Biochemist: What surface of the target does the binder cover?

Structural biologist: A largely helical face of a site-specific integrase from Betaproteobacteria, mixing hydrophobic and charged side chains. All structures and binding outcomes here are predictions from modelled complexes, not measurements.

Biochemist: The target's sequence is: MTPLRQQMVDAMQVRGLAVRTQQTYVDALARMAKYYGRSPAQLDAAQIEAYMLHLSKDLRRSFSTINQVSSASRFLFRHVLD

The binder, a nanobody numbered sequentially along its chain, starts as: QVQLQESGGGLVQPGGSLRLSCAASGSTFGISMMGWYRQAPGKQRELVAAIFRGGSPLYADSVKGRFTISRDNAKNTVYLQMNSLKPEDTAVYYCTPFSDRTGRDYWGQGTQVTVSS

Computed backbone of the complex, before any changes:
């Protein structure tokens, strides 16, 4: 478990997020990090949007999947990285 | 920083239509994916539609075919055309940037939509 992943989990637990929501956010960020080969903390807004567009256009992923990326990213930058 | 102003809500009968507007100011709107969210009393805020910078839209299944999101980048404005409205569409509607690295919440006051006989 990376230090960033632990910080994310700690922030979600302190805020009382459901276990399933926590797993969803961690998995969404991990998949984005794998796509770029770098930490989500190093990505800017344009890269996150480009990834969501890739999920939509290239991979034909659901609205829910794309929304999970957005929600996880907002949580990360709002509550973990500030 | 981004400032957001939603408008266009109101009281409408089932089957009716409304067009919501979201005027944005600040440096991030012109480069940002935008989303429309709604929050009904006692429920969590939910994403109903989003639009990428290039104009490609996304819709939740509950509104697909009835709602149309669009953007006018020259006016820094995003629109939500809502047709065939149902009582379950009753909520406060918010627009906001879909992704944001600054860590700030960009929620406006919202605009109330009420669908009732």
């Amino acid at each position: 478990m990376t230090p960033l992943r632990q910080q994310m989990v700690d922030a979600m637990q302190v805020r009382g997020l459901a276990v399933r929501t926590q797993q969803t956010y961690v998995d969404a960020l991990a998949r984005m990090a794998k796509y770029y080969g770098r930490s989500p903390a190093q990505l800017d807004a344009a890269q996150i949007e480009a990834y969501m567009l890739h999920l939509s256009k290239d991979l034909r992923r659901s609205f829910s999947t794309i929304n999970q990326v957005s929600s996880a990213s907002r949580f990360l930058f709002r509550h973990v990285l500030d | 920083q981004v400032q957001l102003q939603e408008s266009g809500g109101g009281l409408v009968q089932p089957g009716g239509s409304l067009r919501l507007s979201c005027a944005a100011s600040g440096s991030t709107f012109g480069i940002s994916m935008m989303g429309w969210y709604r929050q009904a009393p006692g429920k969590q805020r939910e994403l109903v539609a989003a639009i990428f910078r290039g104009g490609s839209p996304l819709y939740a299944d509950s509104v697909k075919g009835r709602f149309t999101i669009s953007r006018d980048n020259a006016k820094n404005t995003v629109y939500l055309q809502m047709n065939s409205l149902k009582p379950e569409d009753t909520a406060v509607y918010y627009c906001t940037p879909f992704s944001d690295r600054t860590g700030r919440d960009y929620w406006g006051q919202g605009t109330q939509v009420t669908v009732s006989s």

What does p.Phe52Val/p.Thr96Ile, in CDR2 and CDR3, do to binding?

Structural biologist: Predicted binding becomes much weaker. The binder's Phe52 lies against target Glu49, Met52, Leu53 and Ser56, while Thr96 only grazes Arg74. The mutant has no reliable pose. Losing the ring is a plausible cause, but the mutations aren't separated.

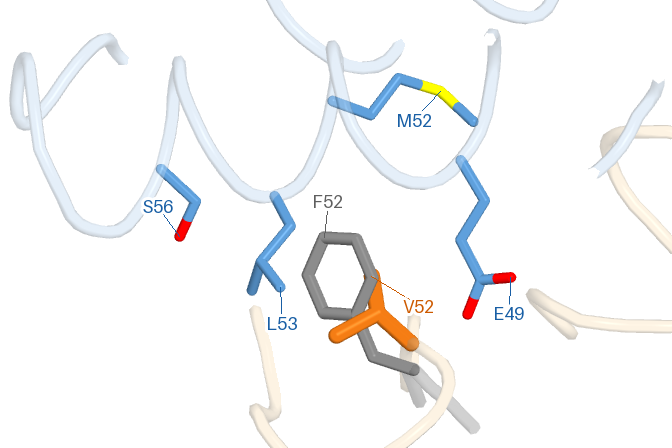
Position 52 in p.Phe52Val by target Glu49, Met52, Leu53 and Ser56, with the old side chain gray, the new orange and the target's residues blue. Each close-up shows one of several predicted models, with close polar atoms joined by dashes; some don't hold up in repeat predictions, and the text doesn't count them.

Biochemist: True or false: p.Ser56Ile/p.Tyr59Gly, both in CDR2, would cost some binding.

Structural biologist: True, binding is predicted to drop. Before and after, these positions only brush the target, around Lys57 and Phe63 respectively. Binder Asp105 even gains a salt bridge to Arg74, so the contacts don't explain the loss.

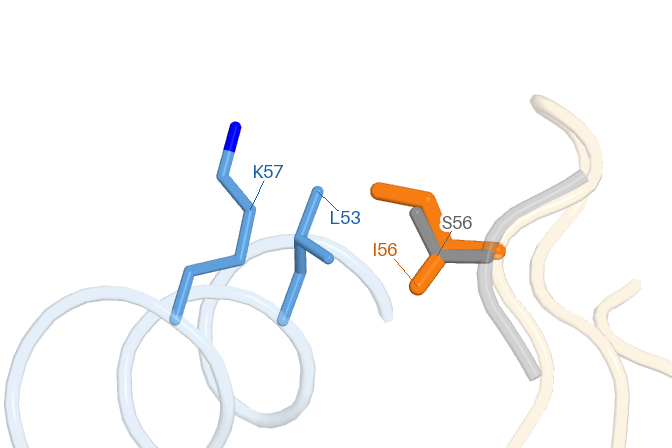
The p.Ser56Ile site with target Leu53 and Lys57.

Biochemist: Predict the effect of p.Ser32Gly, in CDR1, on complex formation.

Structural biologist: It is predicted to be favoured, and this mutant becomes the current lead. Both residues scarcely reach target Glu49, but binder Ser99 now packs against Ile48, and Arg101 against Ala45. Glycine's flexibility may let the loops settle closer.

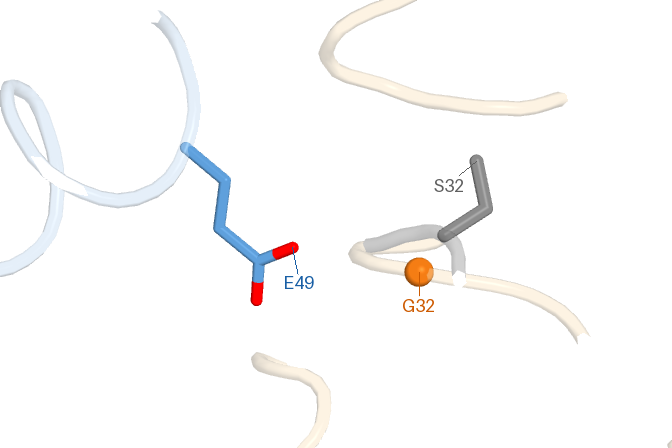
The p.Ser32Gly site with target Glu49.

Biochemist: Is the complex favoured or disfavoured by p.Phe52Met/p.Phe98Thr?

Structural biologist: Strongly disfavoured, in the prediction. Besides Phe52, this removes the CDR3 ring that covers target Met52, Ile66 and Ser70, and no dependable pose emerges. Either loss of packing could be responsible.

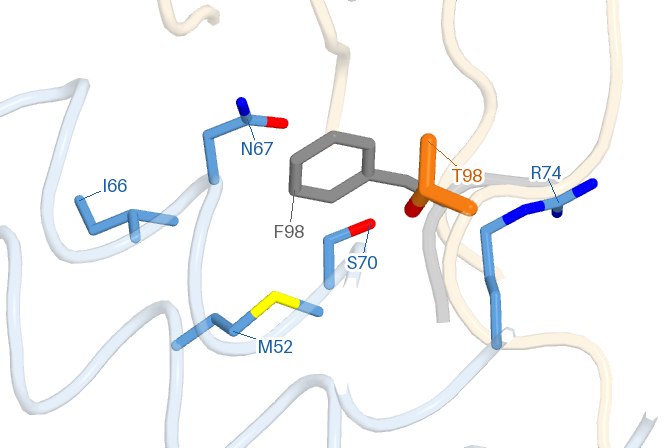
The p.Phe98Thr site with target Met52, Ile66, Asn67, Ser70 and Arg74.

Biochemist: What consequence does p.Ser56Val/p.Phe98Leu have?

Structural biologist: Predicted binding becomes stronger, so both mutations enter the current lead. Val56 gives up the hydrogen bond that serine makes to target Lys57 in the previous lead. Leu98 keeps the backbone hydrogen bond to Ser70 without the ring's packing, and binder Pro97 loses its bond to Arg74. These losses don't explain the gain, and neither mutation can be credited alone.

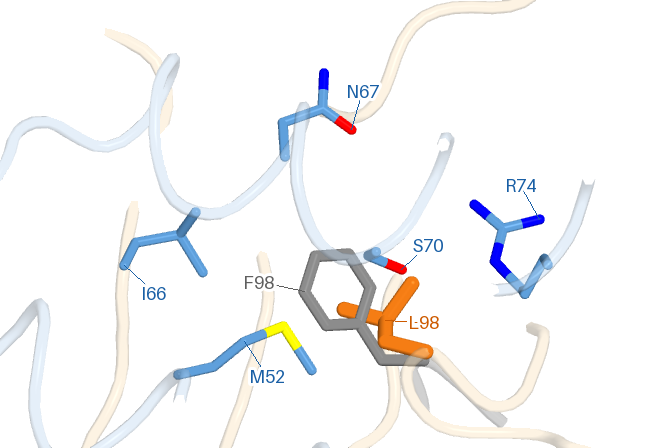
The p.Phe98Leu site with target Met52, Ile66, Asn67, Ser70 and Arg74.

Biochemist: True or false: p.Phe52Leu alone would cost binding.

Structural biologist: True, and the predicted loss is large. Leucine retains target Leu53 but no longer packs against Glu49, Met52 or Ser56. Neighbouring binder Arg53 trades its backbone hydrogen bond to Glu49 for a salt bridge. Hydrophobicity alone seems insufficient; this patch apparently suits a broad, flat ring.

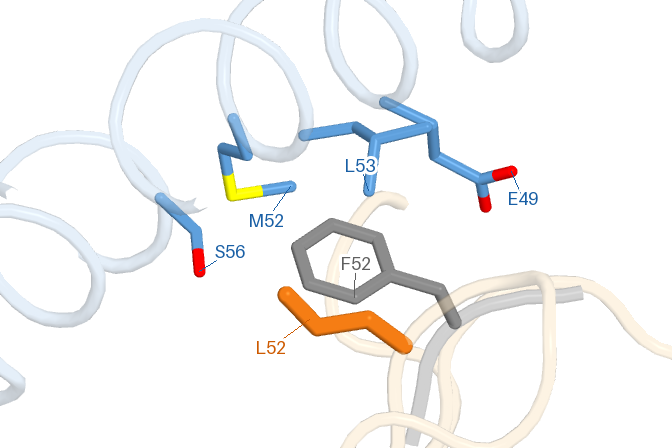
The p.Phe52Leu site with target Glu49, Met52, Leu53 and Ser56.

Biochemist: What do you predict for p.Asp105Phe, in CDR3?

Structural biologist: It should leave complex formation essentially unaffected, and the current lead stays. Aspartate forms a salt bridge with target Arg78, which phenylalanine hardly contacts, while binder Leu98 gains packing on Ser70. The bridge may be worth little, as is common when water competes for the charges.

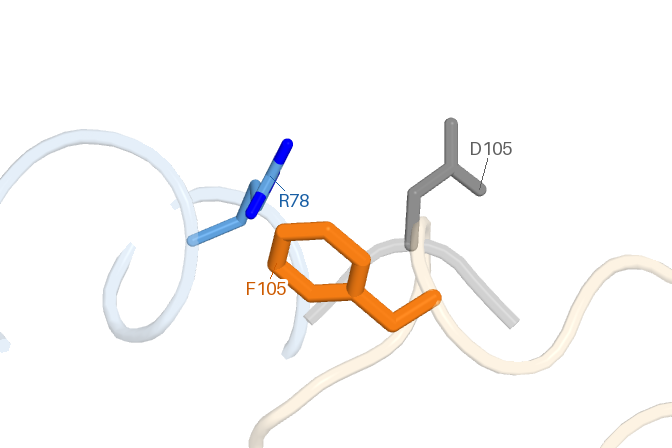
The p.Asp105Phe site with target Arg78.

Biochemist: Does p.Arg101Trp, also in CDR3, favour or disfavour the complex?

Structural biologist: It is predicted to disfavour it. Arginine hydrogen-bonds to the target's backbone at Ala41 and Leu43 and rests against Asp44 and Phe77. Tryptophan lies instead against Ile48, Ser70, Ser73 and Arg74. That packing apparently doesn't repay the lost polar anchoring.

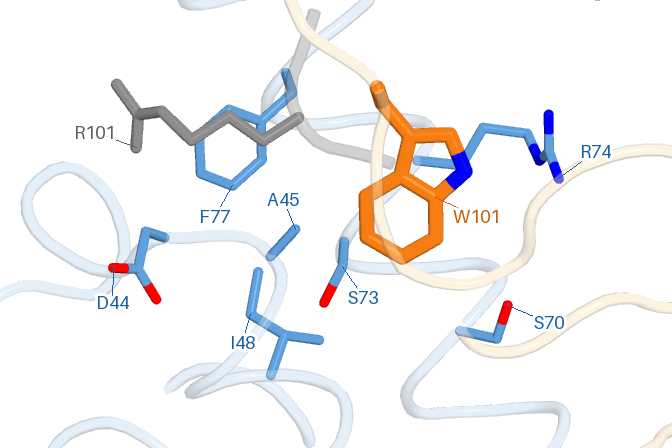
The p.Arg101Trp site with target Asp44, Ile48, Ser70, Ser73, Arg74 and Phe77.

Biochemist: How does p.Arg101Tyr affect binding?

Structural biologist: Predicted binding becomes weaker. Tyrosine meets target Ala45, Ile48, Ser73, Arg74 and Phe77, but also forfeits arginine's backbone bonds. Binder Leu98 loses its bond to Ser70, and Ser99 its packing on Ile48 and Glu49, suggesting that the ring displaces the loop.

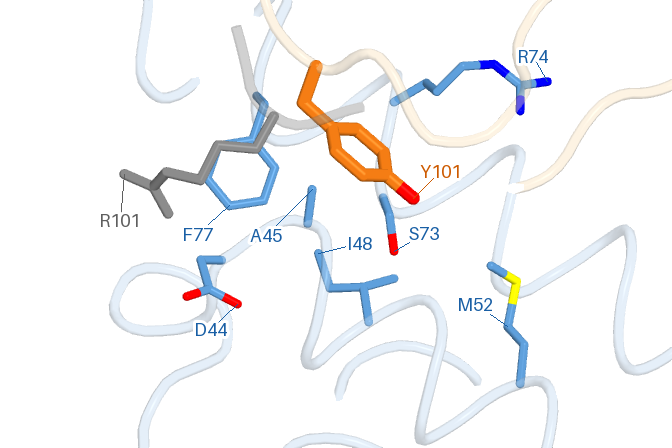
The p.Arg101Tyr site with target Ala45, Ile48, Ser73, Arg74 and Phe77.

Biochemist: True or false: p.Leu58His/p.Gly103Ser, in CDR2 and CDR3, would cost binding.

Structural biologist: True, a great deal in the prediction. Histidine keeps leucine's contacts with target Phe63 and Ile66 and adds a hydrogen bond to Ser56. Position 103 still just skims Phe77 and Arg78, and now Asp82. A polar ring may suit the hydrophobic patch poorly, or the loop may need glycine; this pair can't tell us which.

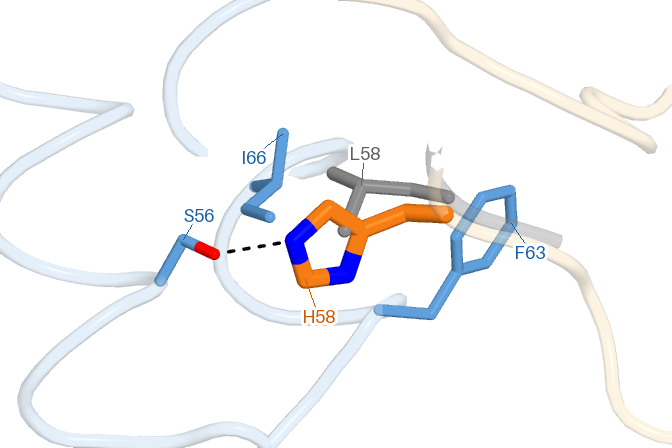
The p.Leu58His site with target Ser56, Phe63 and Ile66.

Biochemist: Predict the outcome of p.Ser99Asp, in CDR3.

Structural biologist: Complex formation is predicted to be disfavoured. Aspartate sits against target Ala45, Ile48 and Glu49 as serine does, but brings a negative charge close to Glu49. Binder Met33 also loses its backbone hydrogen bond to that glutamate. Repulsion is the likely cause.

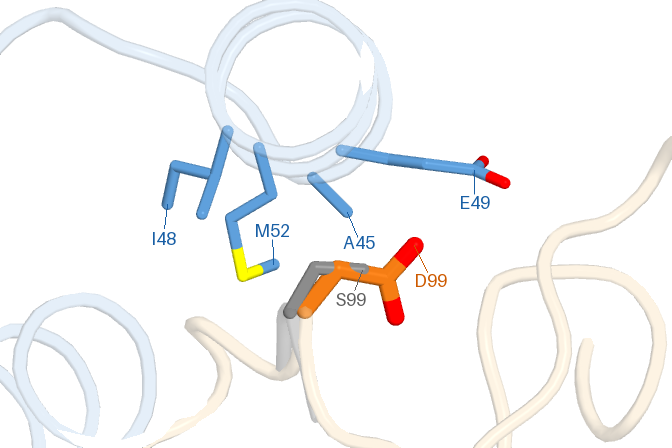
The p.Ser99Asp site with target Ala45, Ile48, Glu49 and Met52.

Biochemist: Is the complex favoured or disfavoured by p.Phe52Ala/p.Arg53Tyr, in CDR2?

Structural biologist: Heavily disfavoured, by prediction. Tyr53 preserves the backbone bond to target Glu49, but Ala52 misses Met52 and Ser56. The binder also loses Leu58's contact with Ile66 and Asp105's salt bridge. This fits a need for the ring at 52, though tyrosine's share is unknown.

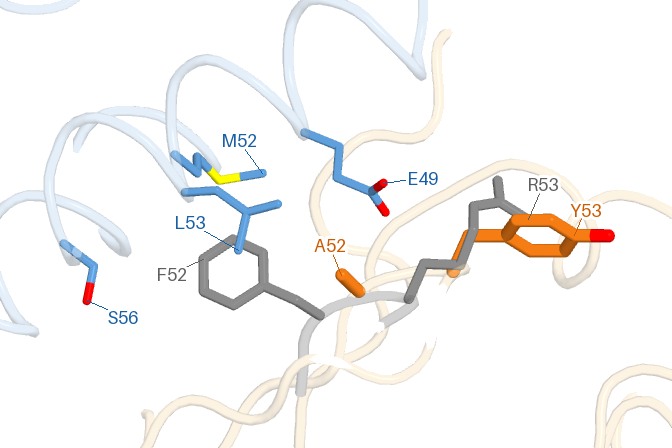
The p.Phe52Ala/p.Arg53Tyr sites with target Glu49, Met52, Leu53 and Ser56.

Biochemist: What happens to binding with p.Phe52Thr/p.Gly103Asp?

Structural biologist: It is predicted to become far weaker. Threonine keeps target Glu49 and Leu53 but lets go of Met52 and Ser56, and binder Leu58 again leaves Ile66. Asp103, like glycine, makes only glancing contact. The missing ring probably matters, although aspartate may contribute.

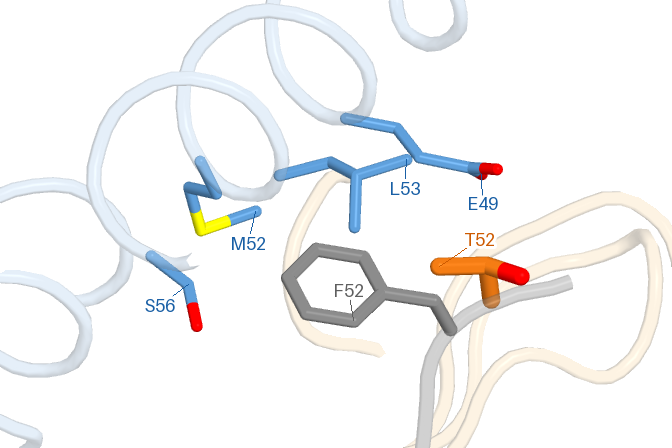
The p.Phe52Thr site with target Glu49, Met52, Leu53 and Ser56.

Biochemist: True or false: p.Leu98Tyr/p.Asp100Glu, in CDR3, would cost binding.

Structural biologist: True, with a steep predicted loss. Tyrosine packs against target Met52 and Ser70 but lacks leucine's backbone bond to Ser70. Glu100 loses aspartate's faint contact with Arg74 and Phe77, and the binder's framework Tyr37 loses its hydrogen bond to Arg74. The loop may sit less well, through either mutation.

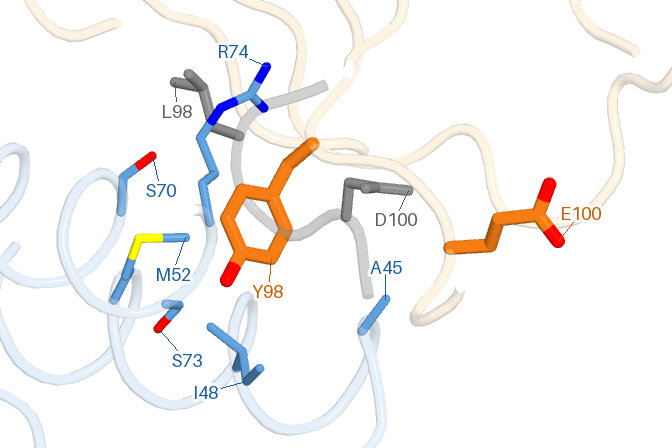
The p.Leu98Tyr/p.Asp100Glu sites with target Met52, Ser70 and Arg74.

Biochemist: What is your prediction for p.Arg101Ser?

Structural biologist: Complex formation is predicted to be favoured, making this the current lead. Serine keeps the packing on target Asp44 and Phe77, and hydrogen-bonds to the backbone of Ala45 in place of Ala41 and Leu43. Unlike the aromatic replacements, it preserves a backbone anchor, perhaps more cheaply than a long, flexible arginine.

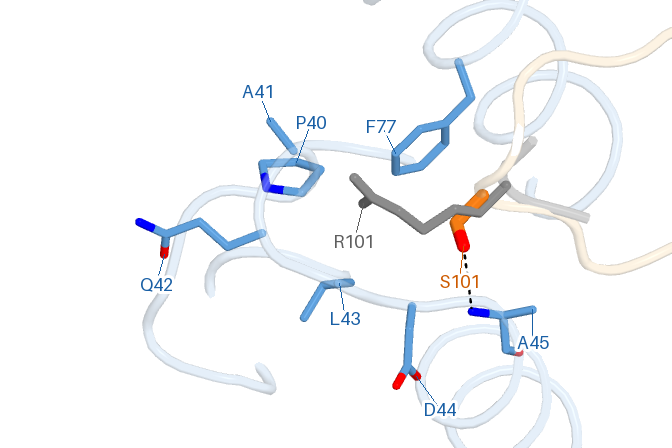
The p.Arg101Ser site with target Ala41, Leu43, Asp44, Ala45 and Phe77.

Biochemist: Does p.Leu98Ala/p.Ser101Trp favour or disfavour the complex?

Structural biologist: It is predicted to disfavour it sharply. Ala98 retains the backbone bond to target Ser70. Trp101 packs against Ile48 and Phe77, but both it and binder Ser99 lose their bonds to Ala45's backbone. That echoes the earlier tryptophan, though alanine may add to the loss.

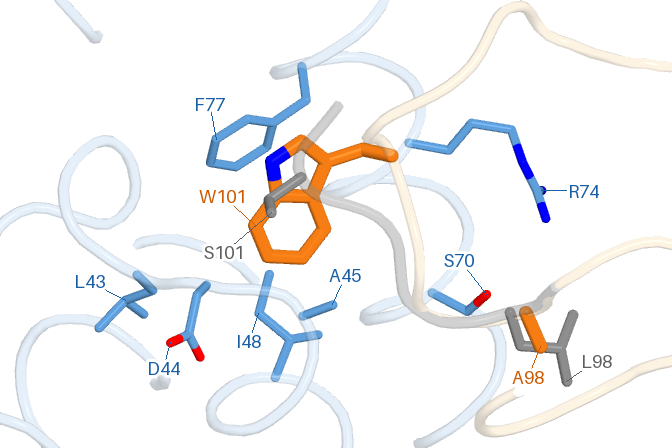
The p.Leu98Ala/p.Ser101Trp sites with target Asp44, Ala45, Ile48, Ser70 and Phe77.

Biochemist: Which design is best overall?

Structural biologist: The one carrying p.Ser32Gly/p.Ser56Val/p.Phe98Leu/p.Arg101Ser, with a confidently modelled interface and far better predicted binding than the start.

Its sequence is: QVQLQESGGGLVQPGGSLRLSCAASGSTFGIGMMGWYRQAPGKQRELVAAIFRGGVPLYADSVKGRFTISRDNAKNTVYLQMNSLKPEDTAVYYCTPLSDSTGRDYWGQGTQVTVSS

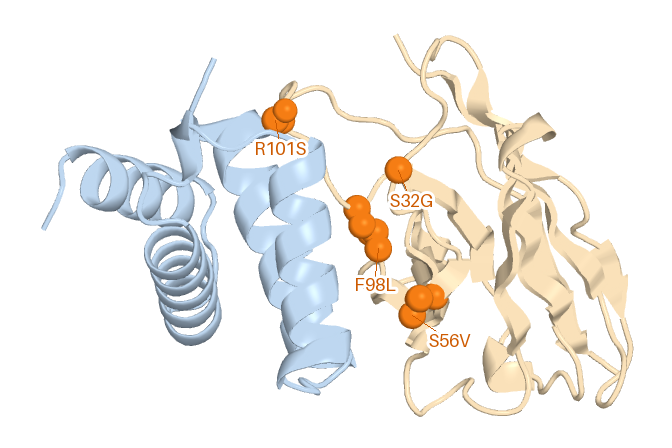
The final complex, target pale blue and binder pale orange, with side chains that differ from the start as orange spheres.

Biochemist: So what does this target want from a binder?

Structural biologist: The predictions favour phenylalanine at binder position 52, spanning target Glu49, Met52, Leu53 and Ser56, with Met33 alongside. Leu58 and framework Leu47 and Ala60 cover target Phe63, although only position 58 is varied, and never alone.

In CDR3 they favour small, neutral hydrogen-bonding side chains at 99 and 101, reaching the target's backbone at Ala45, and a residue at 98, here leucine, that keeps the backbone bond to Ser70. Glycine is preferred to serine at 32, while the salt bridge from 105 looks dispensable. They argue against smaller or non-aromatic residues at 52, bulky rings at 101, and negative charge at 99 beside the target's Glu49.